Designing a nanobody against a bacterial DUF2780 protein

The target, a bacterial DUF2780 domain-containing protein: MELIETLVSQLGVDNDQAKGGAGLLFKMVKDKLAGGEFSQIVDKVPEVEDMISAAPDVDGGDGGLMGSIGGLMGSLGGNAGALGTLASLAGGFDKLGLDKGMVSKFIPVVIQFVRDKGGDDLMALVQKVFSGDS

The starting nanobody: QVQLQESGGGLVQAGGSLRLSCAASGNIFLYPSEGWYRQAPGKEREFVAGITVGDRTYYADSVKGRFTISRDNAKNTVYLQMNSLKPEDTAVYYCAVLRSFDFGRRSGSDYWGQGTQVTVSS

Computed backbone of the complex, before any changes:
């Protein structure tokens, strides 16, 4: 899968980490978008459902979040909405054995993949979730 | 929105060095790549150097070994160190924030700076 290969090659993660991390991001997109909007993504990228199924369960694993807030604020350029988005994903990335800073590195790769599959309209749906505008 | 501001251009003798800076603001974490391009008078804008979110770096053949791209994520700033400058390097240099890992691809969604002049005298 092109997305998994790009994540592995660009970020140095293994295949399970790439699939699980992408799954967490698409699970958030599914949770934030209206069902009709998310269906547009699945129509163009049916693999999304498989990736979501591979995502780890995050039943309240928020340990270390307080220690990460300062670093996340710097990465986001002070965007408080995007900070909330990145913080909610950090626990799931930790379960995958990924540094919490990897959330911000996964996001542009996922957005580019969605654009490649579904064009600027589909990209805009996903981008608004990660920018905190959903 | 992303805003970009280049600095560090100027006049330099052949064999000299310059360091260009590109300060970025806005939601730059939404983009996979940043790069430097240049345009000489009467020529098309061409790729010079690029850096991805994964810190992979890429260079045009004409600048390999002489130019180095780097990034300071804490300052949201990308640099281009230009050594062993030649008169052929004379151009306006633009930084860009790109929607693609393909540095040859143009997109209406890319953001560009205003450019900074580099002039290399013989």
């Amino acid at each position: 899968m092109e997305l998994i290969e790009t994540l592995v090659s660009q970020l140095g993660v293994d295949n399970d980490q790439a699939k699980g991390g992408a799954g967490l991001l698409f699970k958030m997109v599914k949770d934030k978008l209206a069902g009709g909007e998310f269906s547009q993504i699945v129509d163009k990228v049916p693999e999304v459902e498989d990736m979501i199924s591979a995502a780890p369960d995050v039943d309240g694993g928020d340990g270390g979040l307080m220690g990460s807030i300062g670093g996340l604020m710097g990465s986001l350029g002070g965007n408080a909405g995007a900070l909330g988005t990145l913080a909610s994903l950090a626990g799931g990335f930790d379960k995958l054995g990924l540094d919490k800073g990897m959330v911000s590195k996964f996001i542009p790769v996922v957005i580019q993949f969605v654009r490649d599959k579904g064009g600027d309209d589909l990209m805009a749906l996903v981008q608004k979730v990660f920018s905190g505008d959903s | 929105q992303v805003q970009l501001q280049e600095s560090g251009g100027g006049l330099v003798q052949a064999g000299g060095s310059l360091r260009l800076s590109c300060a970025a603001s806005g939601n730059i974490f939404l983009y996979p790549s940043e790069g430097w391009y240049r345009q000489a008078p009467g020529k098309e804008r061409e790729f010079v150097a690029g850096i991805t979110v994964g810190d992979r770096t890429y260079y045009a053949d004409s600048v390999k070994g002489r130019f180095t791209i780097s990034r300071d994520n804490a300052k949201n700033t990308v640099y281009l160190q230009m050594n062993s400058l030649k008169p052929e390097d004379t151009a306006v240099y633009y930084c860009a924030v790109l929607r693609s890992f393909d540095f040859g691809r143009r997109s209406g969604s890319d953001y560009w700076g205003q450019g900074t002049q580099v002039t290399v005298s013989s």

The site was mostly helical. It combined hydrophobic target residues, including Leu76, Ile107, Pro108, Ile111 and Met123, with polar ones such as Gln10, Gln112, Arg115 and Gln127. All three of the nanobody's binding loops, CDR1, CDR2 and CDR3, reached it. Residues are numbered sequentially along each chain, without an antibody numbering scheme.

All structures and binding effects here were computed rather than measured, so they may be mistaken. Each variant was built from and compared with the best design so far, called the reference.

1. The first variant changed Phe29 to Leu and Leu30 to Glu in CDR1, and Ser100 to Ala in CDR3. Phe29 had rested against target Leu76, Ala82 and Ile107, Leu30 lay on target Ile111 and Gln127, and Ser100 grazed target Gln112. The result was a large predicted loss, with no reliable binding position. Placing a charge against Ile111 may have been costly, but the three effects could not be separated.

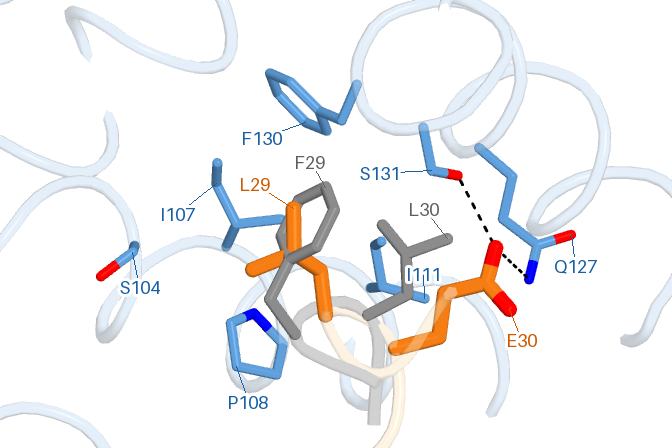
Phe29 to Leu and Leu30 to Glu near target Ile107, Ile111 and Gln127, with old side chains gray, new ones orange and target residues blue. Here and below, any dashes link polar atoms that lie close in one sampled model; the discussion ignores those that don't recur across predictions.

2. Again from the starting design, Phe29 went to Leu, Leu30 to Tyr, and Ser109, a CDR3 residue with no steady target contact, to Tyr. Predicted affinity decreased. Leu29 traded target Ala82 for Ser104, Tyr30 kept its predecessor's partners, and Tyr109 packed and hydrogen-bonded with target Asp120. Binder Asn27 lost its hydrogen bond to target Asn79. Perhaps a poorer CDR1 fit outweighed the added contact.

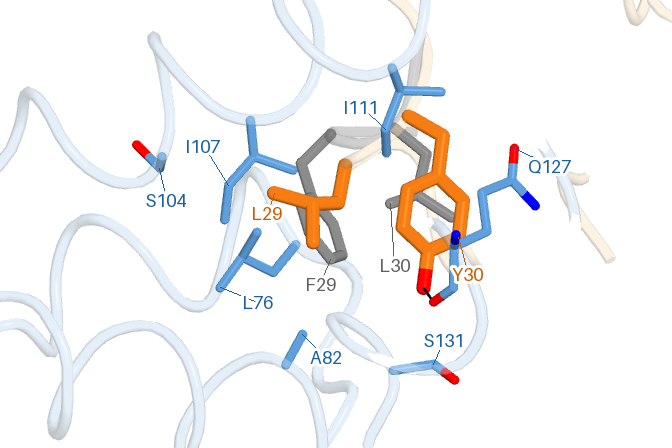
Phe29 to Leu and Leu30 to Tyr, with target Leu76, Ala82, Ser104 and Ile111.

3. Next came Tyr31 to Lys in CDR1, Gly54 to Glu in CDR2, and Ser109 to Pro. Tyr31 had only brushed target Pro108, Gly54 had brushed target Gln10 and Leu11, and Ser109 had no regular partner. Predicted binding was sharply reduced, and no convincing complex emerged. Either new charge, or proline's constraint on the backbone, could have been responsible.

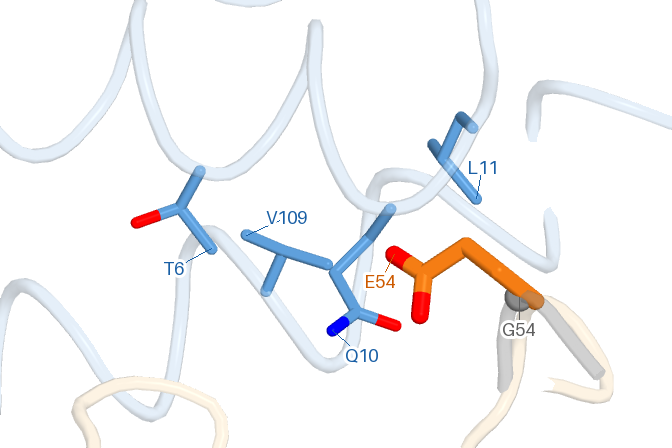
Gly54 to Glu, laid onto the reference pose near target Gln10 and Leu11.

4. In CDR3, Phe101 was changed to Leu. Its ring had lain across target Thr6, Gln10, Val109 and Gln112. This gave a predicted gain, and the variant became the reference. Leucine packed only against the two glutamines, but its backbone formed a hydrogen bond to Gln112. The smaller side chain may have let the loop settle more comfortably, despite touching fewer residues.

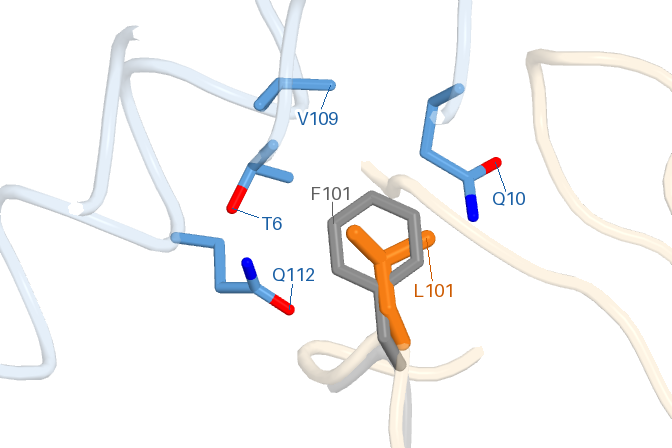
Phe101 to Leu among target Thr6, Gln10, Val109 and Gln112.

5. Gly54, at the edge of target Gln10 and Leu11, was changed to Thr alone. Predicted affinity fell steeply, and the nanobody could not be placed with confidence. Glycine takes little room and allows backbone angles that other residues resist. Either property might explain this result and the earlier one involving glutamate here.

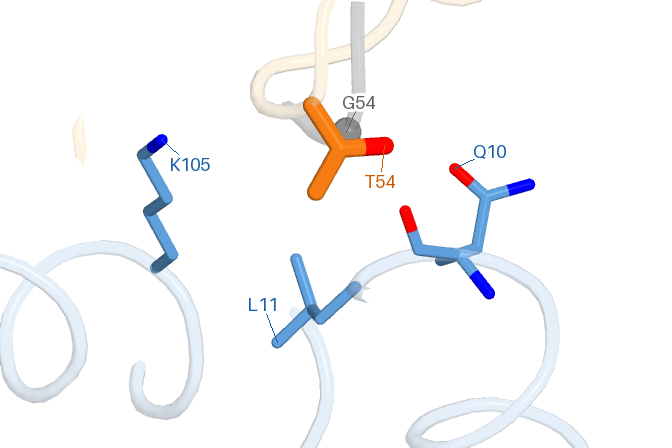
Gly54 to Thr, laid onto the reference pose beside target Gln10, Leu11 and Lys105.

6. The substitution Gly108 to Glu altered a CDR3 position with no consistent target contact. Predicted binding was essentially unchanged, and the reference stayed. The glutamate found no partner either, so its charge probably sat harmlessly in solvent.

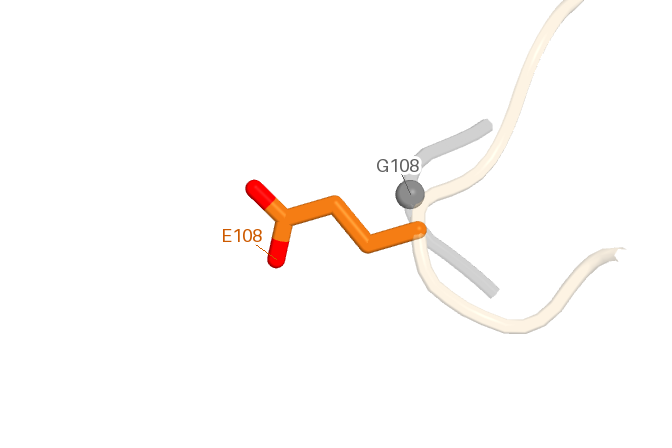
Gly108 to Glu, with no target residue close enough to be drawn.

7. Back in CDR2, Arg56, which hydrogen-bonded to the backbone of target Ser9, became Ile. Predicted binding improved, and this variant took over as the reference. Isoleucine gave up the hydrogen bond and packed against target Gln10. A glutamine's methylene groups offer some nonpolar surface, and covering it may have been worth more than tethering a long, flexible arginine.

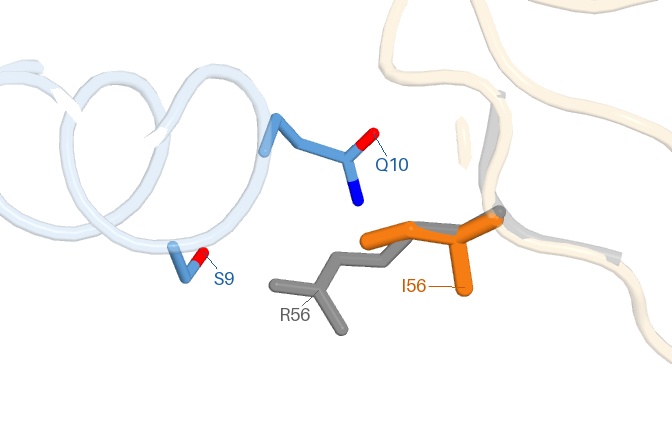
Arg56 to Ile beside target Ser9 and Gln10.

8. This variant combined Asn27 to Leu in CDR1 with Arg99 to Ala and Gly108 to Glu in CDR3. In the reference, Asn27 only skimmed target Ser131 and Gly108 had no steady partner, while Arg99 lay against target Arg115 and Met123 and hydrogen-bonded to target Gln127. Predicted affinity increased, and all three substitutions were carried forward. Leu27 packed on target Asn79, Ala99 kept Met123, and Glu108 remained free. Binder Tyr31 now hydrogen-bonded to Gln127, while binder Pro32 reached target Gln112 and binder Ser109 reached Met123. Removing the arginine may have made room and eased repulsion from Arg115, though its contribution was not isolated.

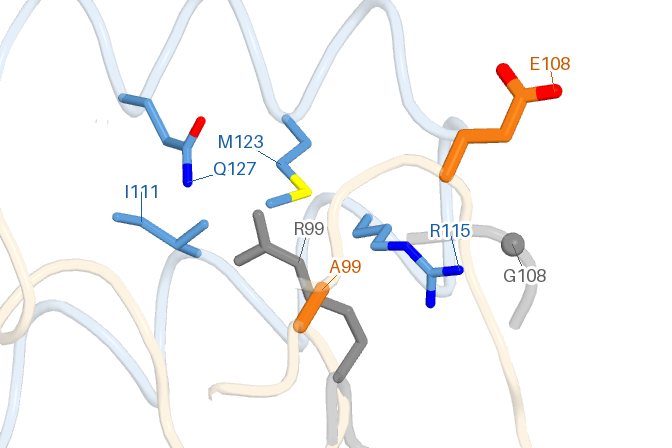
Arg99 to Ala and Gly108 to Glu, with target Ile111, Arg115, Met123 and Gln127.

9. Tyr31, now lying on target Met123 and hydrogen-bonded to target Gln127, was cut back to Ala. A large predicted loss followed. Alanine made only a glancing contact with target Pro108. Binder Phe29, Pro32 and Ala99 lost target Ala82, Gln112 and Met123 respectively, and binder Glu108 came near the like charge of target Asp120. The tyrosine apparently supported the interface well beyond its own contacts.

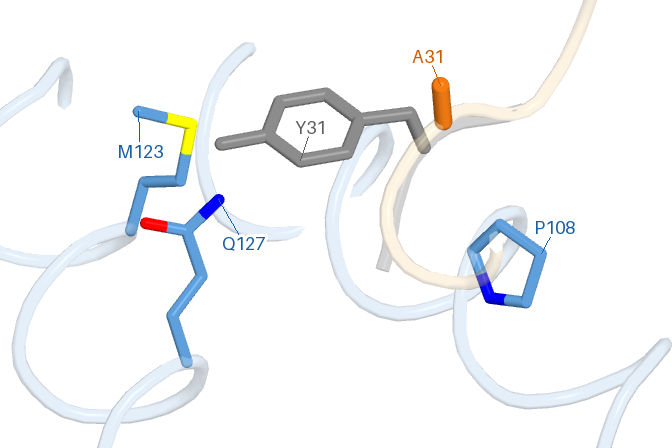
Tyr31 to Ala near target Pro108, Met123 and Gln127.

10. Ile56, which rested on target Gln10, was replaced by Tyr. There was no clear predicted gain or loss, so isoleucine stayed. Tyrosine kept that packing and restored the hydrogen bond to the backbone of target Ser9. Across the three residues seen here, packing on Gln10 seemed to matter more than that bond.

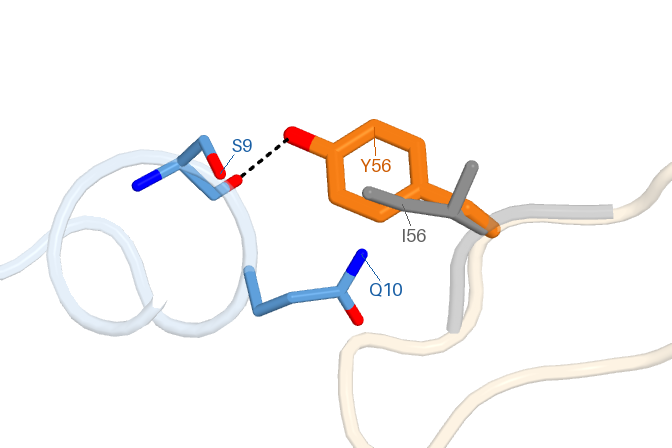
Ile56 to Tyr beside target Ser9 and Gln10.

11. Three substitutions were made in CDR1: Leu27 to Asn, Phe29 to Tyr and Pro32 to Leu. Leu27 had touched target Asn79, and Pro32 target Pro108 and Gln112. Phe29 had sat among target Ser75, Leu76, Ala82 and Ile107, with a backbone hydrogen bond to Ser75. Predicted binding was greatly reduced, and the nanobody shifted. Tyr29 moved to target Ile111 and Gln127, Asn27 hardly made contact, and Leu32 added target Val109. New hydrogen bonds formed, but binder Tyr31 lost its bond to Gln127. The added hydroxyl may have suited the hydrophobic patch poorly, or the loop may have needed proline's rigidity.

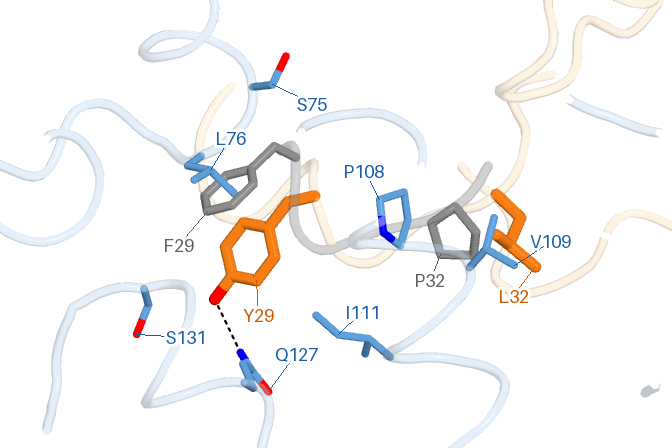
Phe29 to Tyr and Pro32 to Leu, with target Leu76, Pro108, Ile111 and Gln127.

12. Ile28 in CDR1, which packed on target Ser75 and shared a backbone hydrogen bond with it, became Leu. Predicted affinity held about level, and the reference was kept. Leucine preserved both contacts, as might be expected of an isomer using the same backbone. Elsewhere, binder Phe29 reached target Phe130 and binder Glu108 approached target Asp120, with no evident net effect.

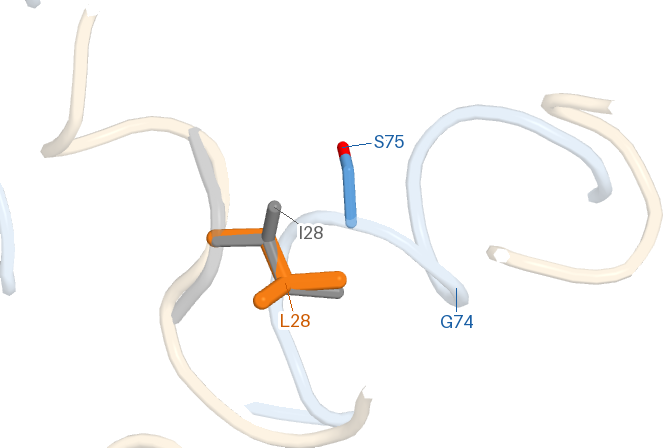
Ile28 to Leu next to target Gly74 and Ser75.

13. Phe29 to Ile, Tyr31 to Phe and Ala99 to Tyr came together. Phe29 had occupied the patch around target Leu76, Tyr31 had engaged target Met123 and Gln127, and Ala99 had touched Met123. The combination produced a predicted loss. Ile29 kept Leu76 but exchanged target Ala82 and Ile107 for Leu86 and Ser104. Phe31, lacking the hydroxyl, only grazed target Pro108. Tyr99 took over the Gln127 hydrogen bond and spread across target Ile111, Arg115 and Met123. Positions 31 and 99 may have competed for the same space, though the substitution at 29 could also have contributed.

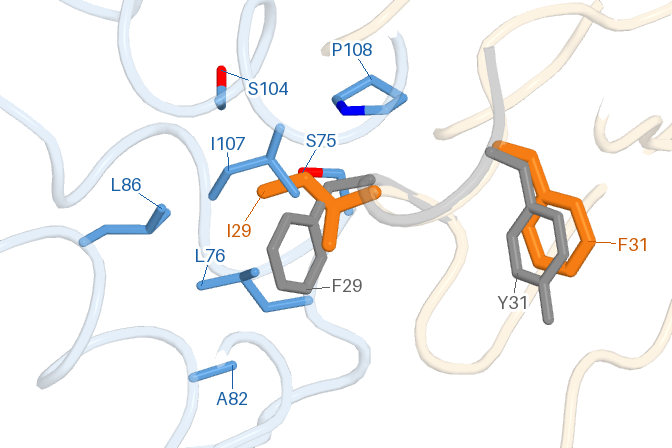
Phe29 to Ile and Tyr31 to Phe, with target Leu76, Leu86, Ile107 and Pro108.

14. Leu30, lying against target Ile111 and Gln127, was shortened to Val. Predicted affinity decreased. Valine kept both partners, but binder Tyr31 lost its hydrogen bond to Gln127 and binder Ala99 lost target Met123. Leucine's particular length and shape probably helped hold those neighbors in place.

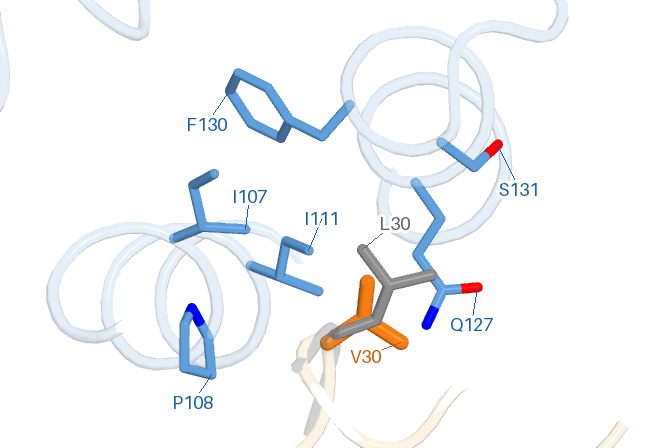
Leu30 to Val near target Ile111, Gln127 and Phe130.

15. Another variant changed Leu30 to Phe, Tyr31 to His and Ser100 to His. The first two had covered target Ile111, Met123 and Gln127, while Ser100 lightly touched target Gln112 and Arg115. The predicted loss was large, and no dependable pose remained to explain it. Disturbing two closely fitted CDR1 residues was a plausible cause, although His100 could not be excluded.

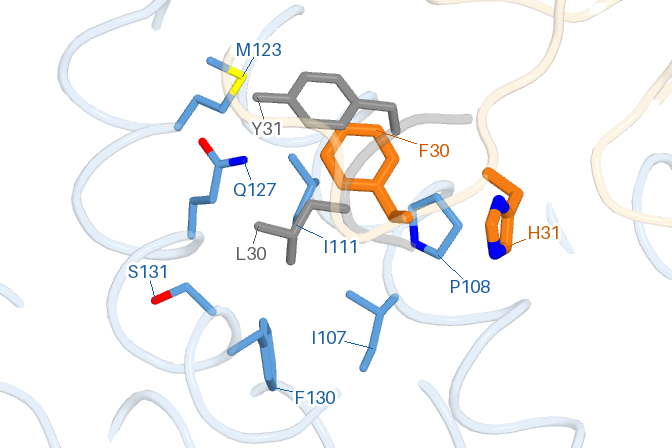
Leu30 to Phe and Tyr31 to His, with target Ile111, Met123 and Gln127.

16. In CDR3, Arg105 was changed to Tyr. It had formed a salt bridge with target Asp116 in the starting design, but its notable feature in the reference was its closeness to the like charge of target Arg115. Predicted binding stayed much the same, and the substitution was not kept. Tyrosine removed the charge pairing and packed on Arg115. The contacts did not explain why this brought no benefit.

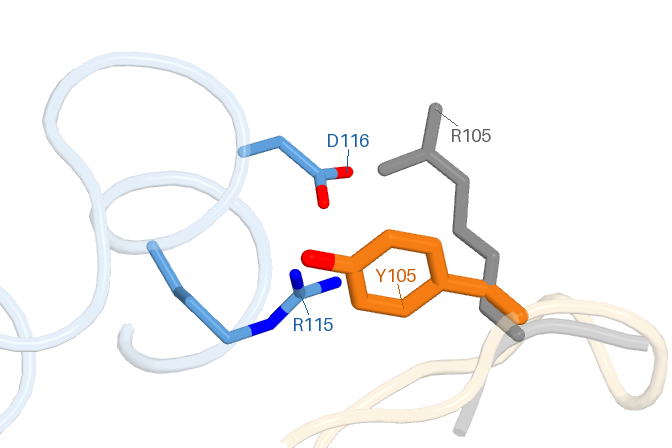
Arg105 to Tyr near target Arg115 and Asp116.

17. Leu27, in contact with target Asn79, was replaced by Met. Predicted affinity hardly moved, leaving the reference in place. Methionine kept Asn79 and also reached target Ser131, which suggested that this position tolerated either nonpolar side chain.

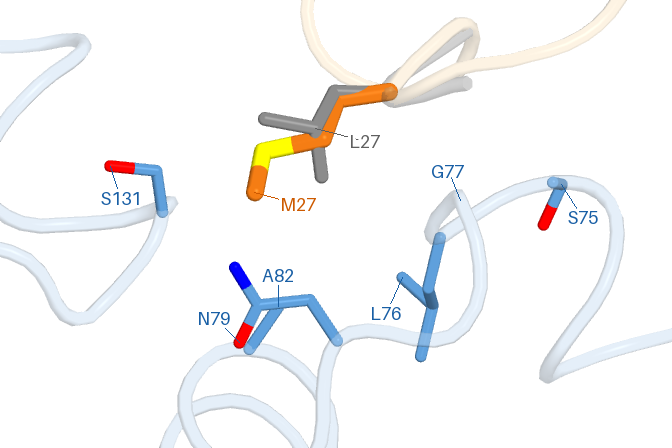
Leu27 to Met near target Asn79 and Ser131.

The best design overall was variant 8, carrying Asn27 to Leu, Arg56 to Ile, Arg99 to Ala, Phe101 to Leu and Gly108 to Glu. It showed a large predicted gain over the start, with a confidently modelled interface.

Its sequence: QVQLQESGGGLVQAGGSLRLSCAASGLIFLYPSEGWYRQAPGKEREFVAGITVGDITYYADSVKGRFTISRDNAKNTVYLQMNSLKPEDTAVYYCAVLASLDFGRRSESDYWGQGTQVTVSS

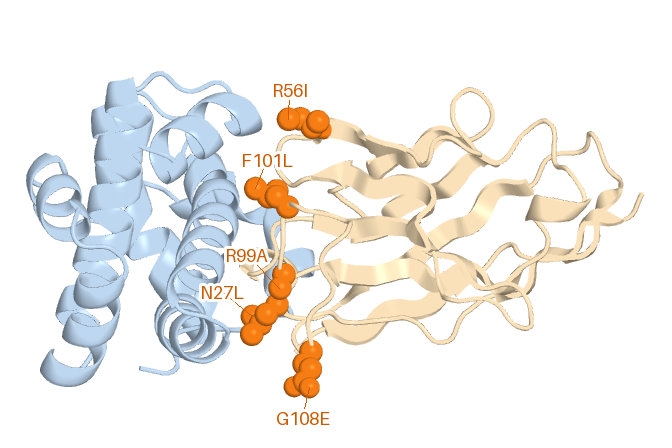
The final complex, with the target pale blue, the binder pale orange and side chains that differ from the start as orange spheres.

For this target, the predictions favor a closely fitted CDR1. Its backbone hydrogen-bonded to target Ser75 and Gly77, while Phe29 covered target Leu76, Ala82 and Ile107, Leu30 covered Ile111, and Pro32 lay on Pro108. Tyr31 supplied both a ring for target Met123 and a hydroxyl for Gln127. Single substitutions supported Leu30 and Tyr31 directly, whereas Phe29 and Pro32 were changed only in combinations.

Around target Gln10, the predictions favor nonpolar packing, from Ile or Tyr at binder position 56 and Leu at 101, with glycine kept at 54. A small residue at 99 accompanied the preferred arrangement of Tyr31. Binder positions 27, 28, 105 and 108 tolerated the single substitutions tried.

The predictions argue against adding a side chain at binder position 54, shrinking 30 or 31, or reworking several central CDR1 residues at once. They also caution against pursuing extra contacts for their own sake, since these often left predicted binding unchanged or came with the loss of established ones.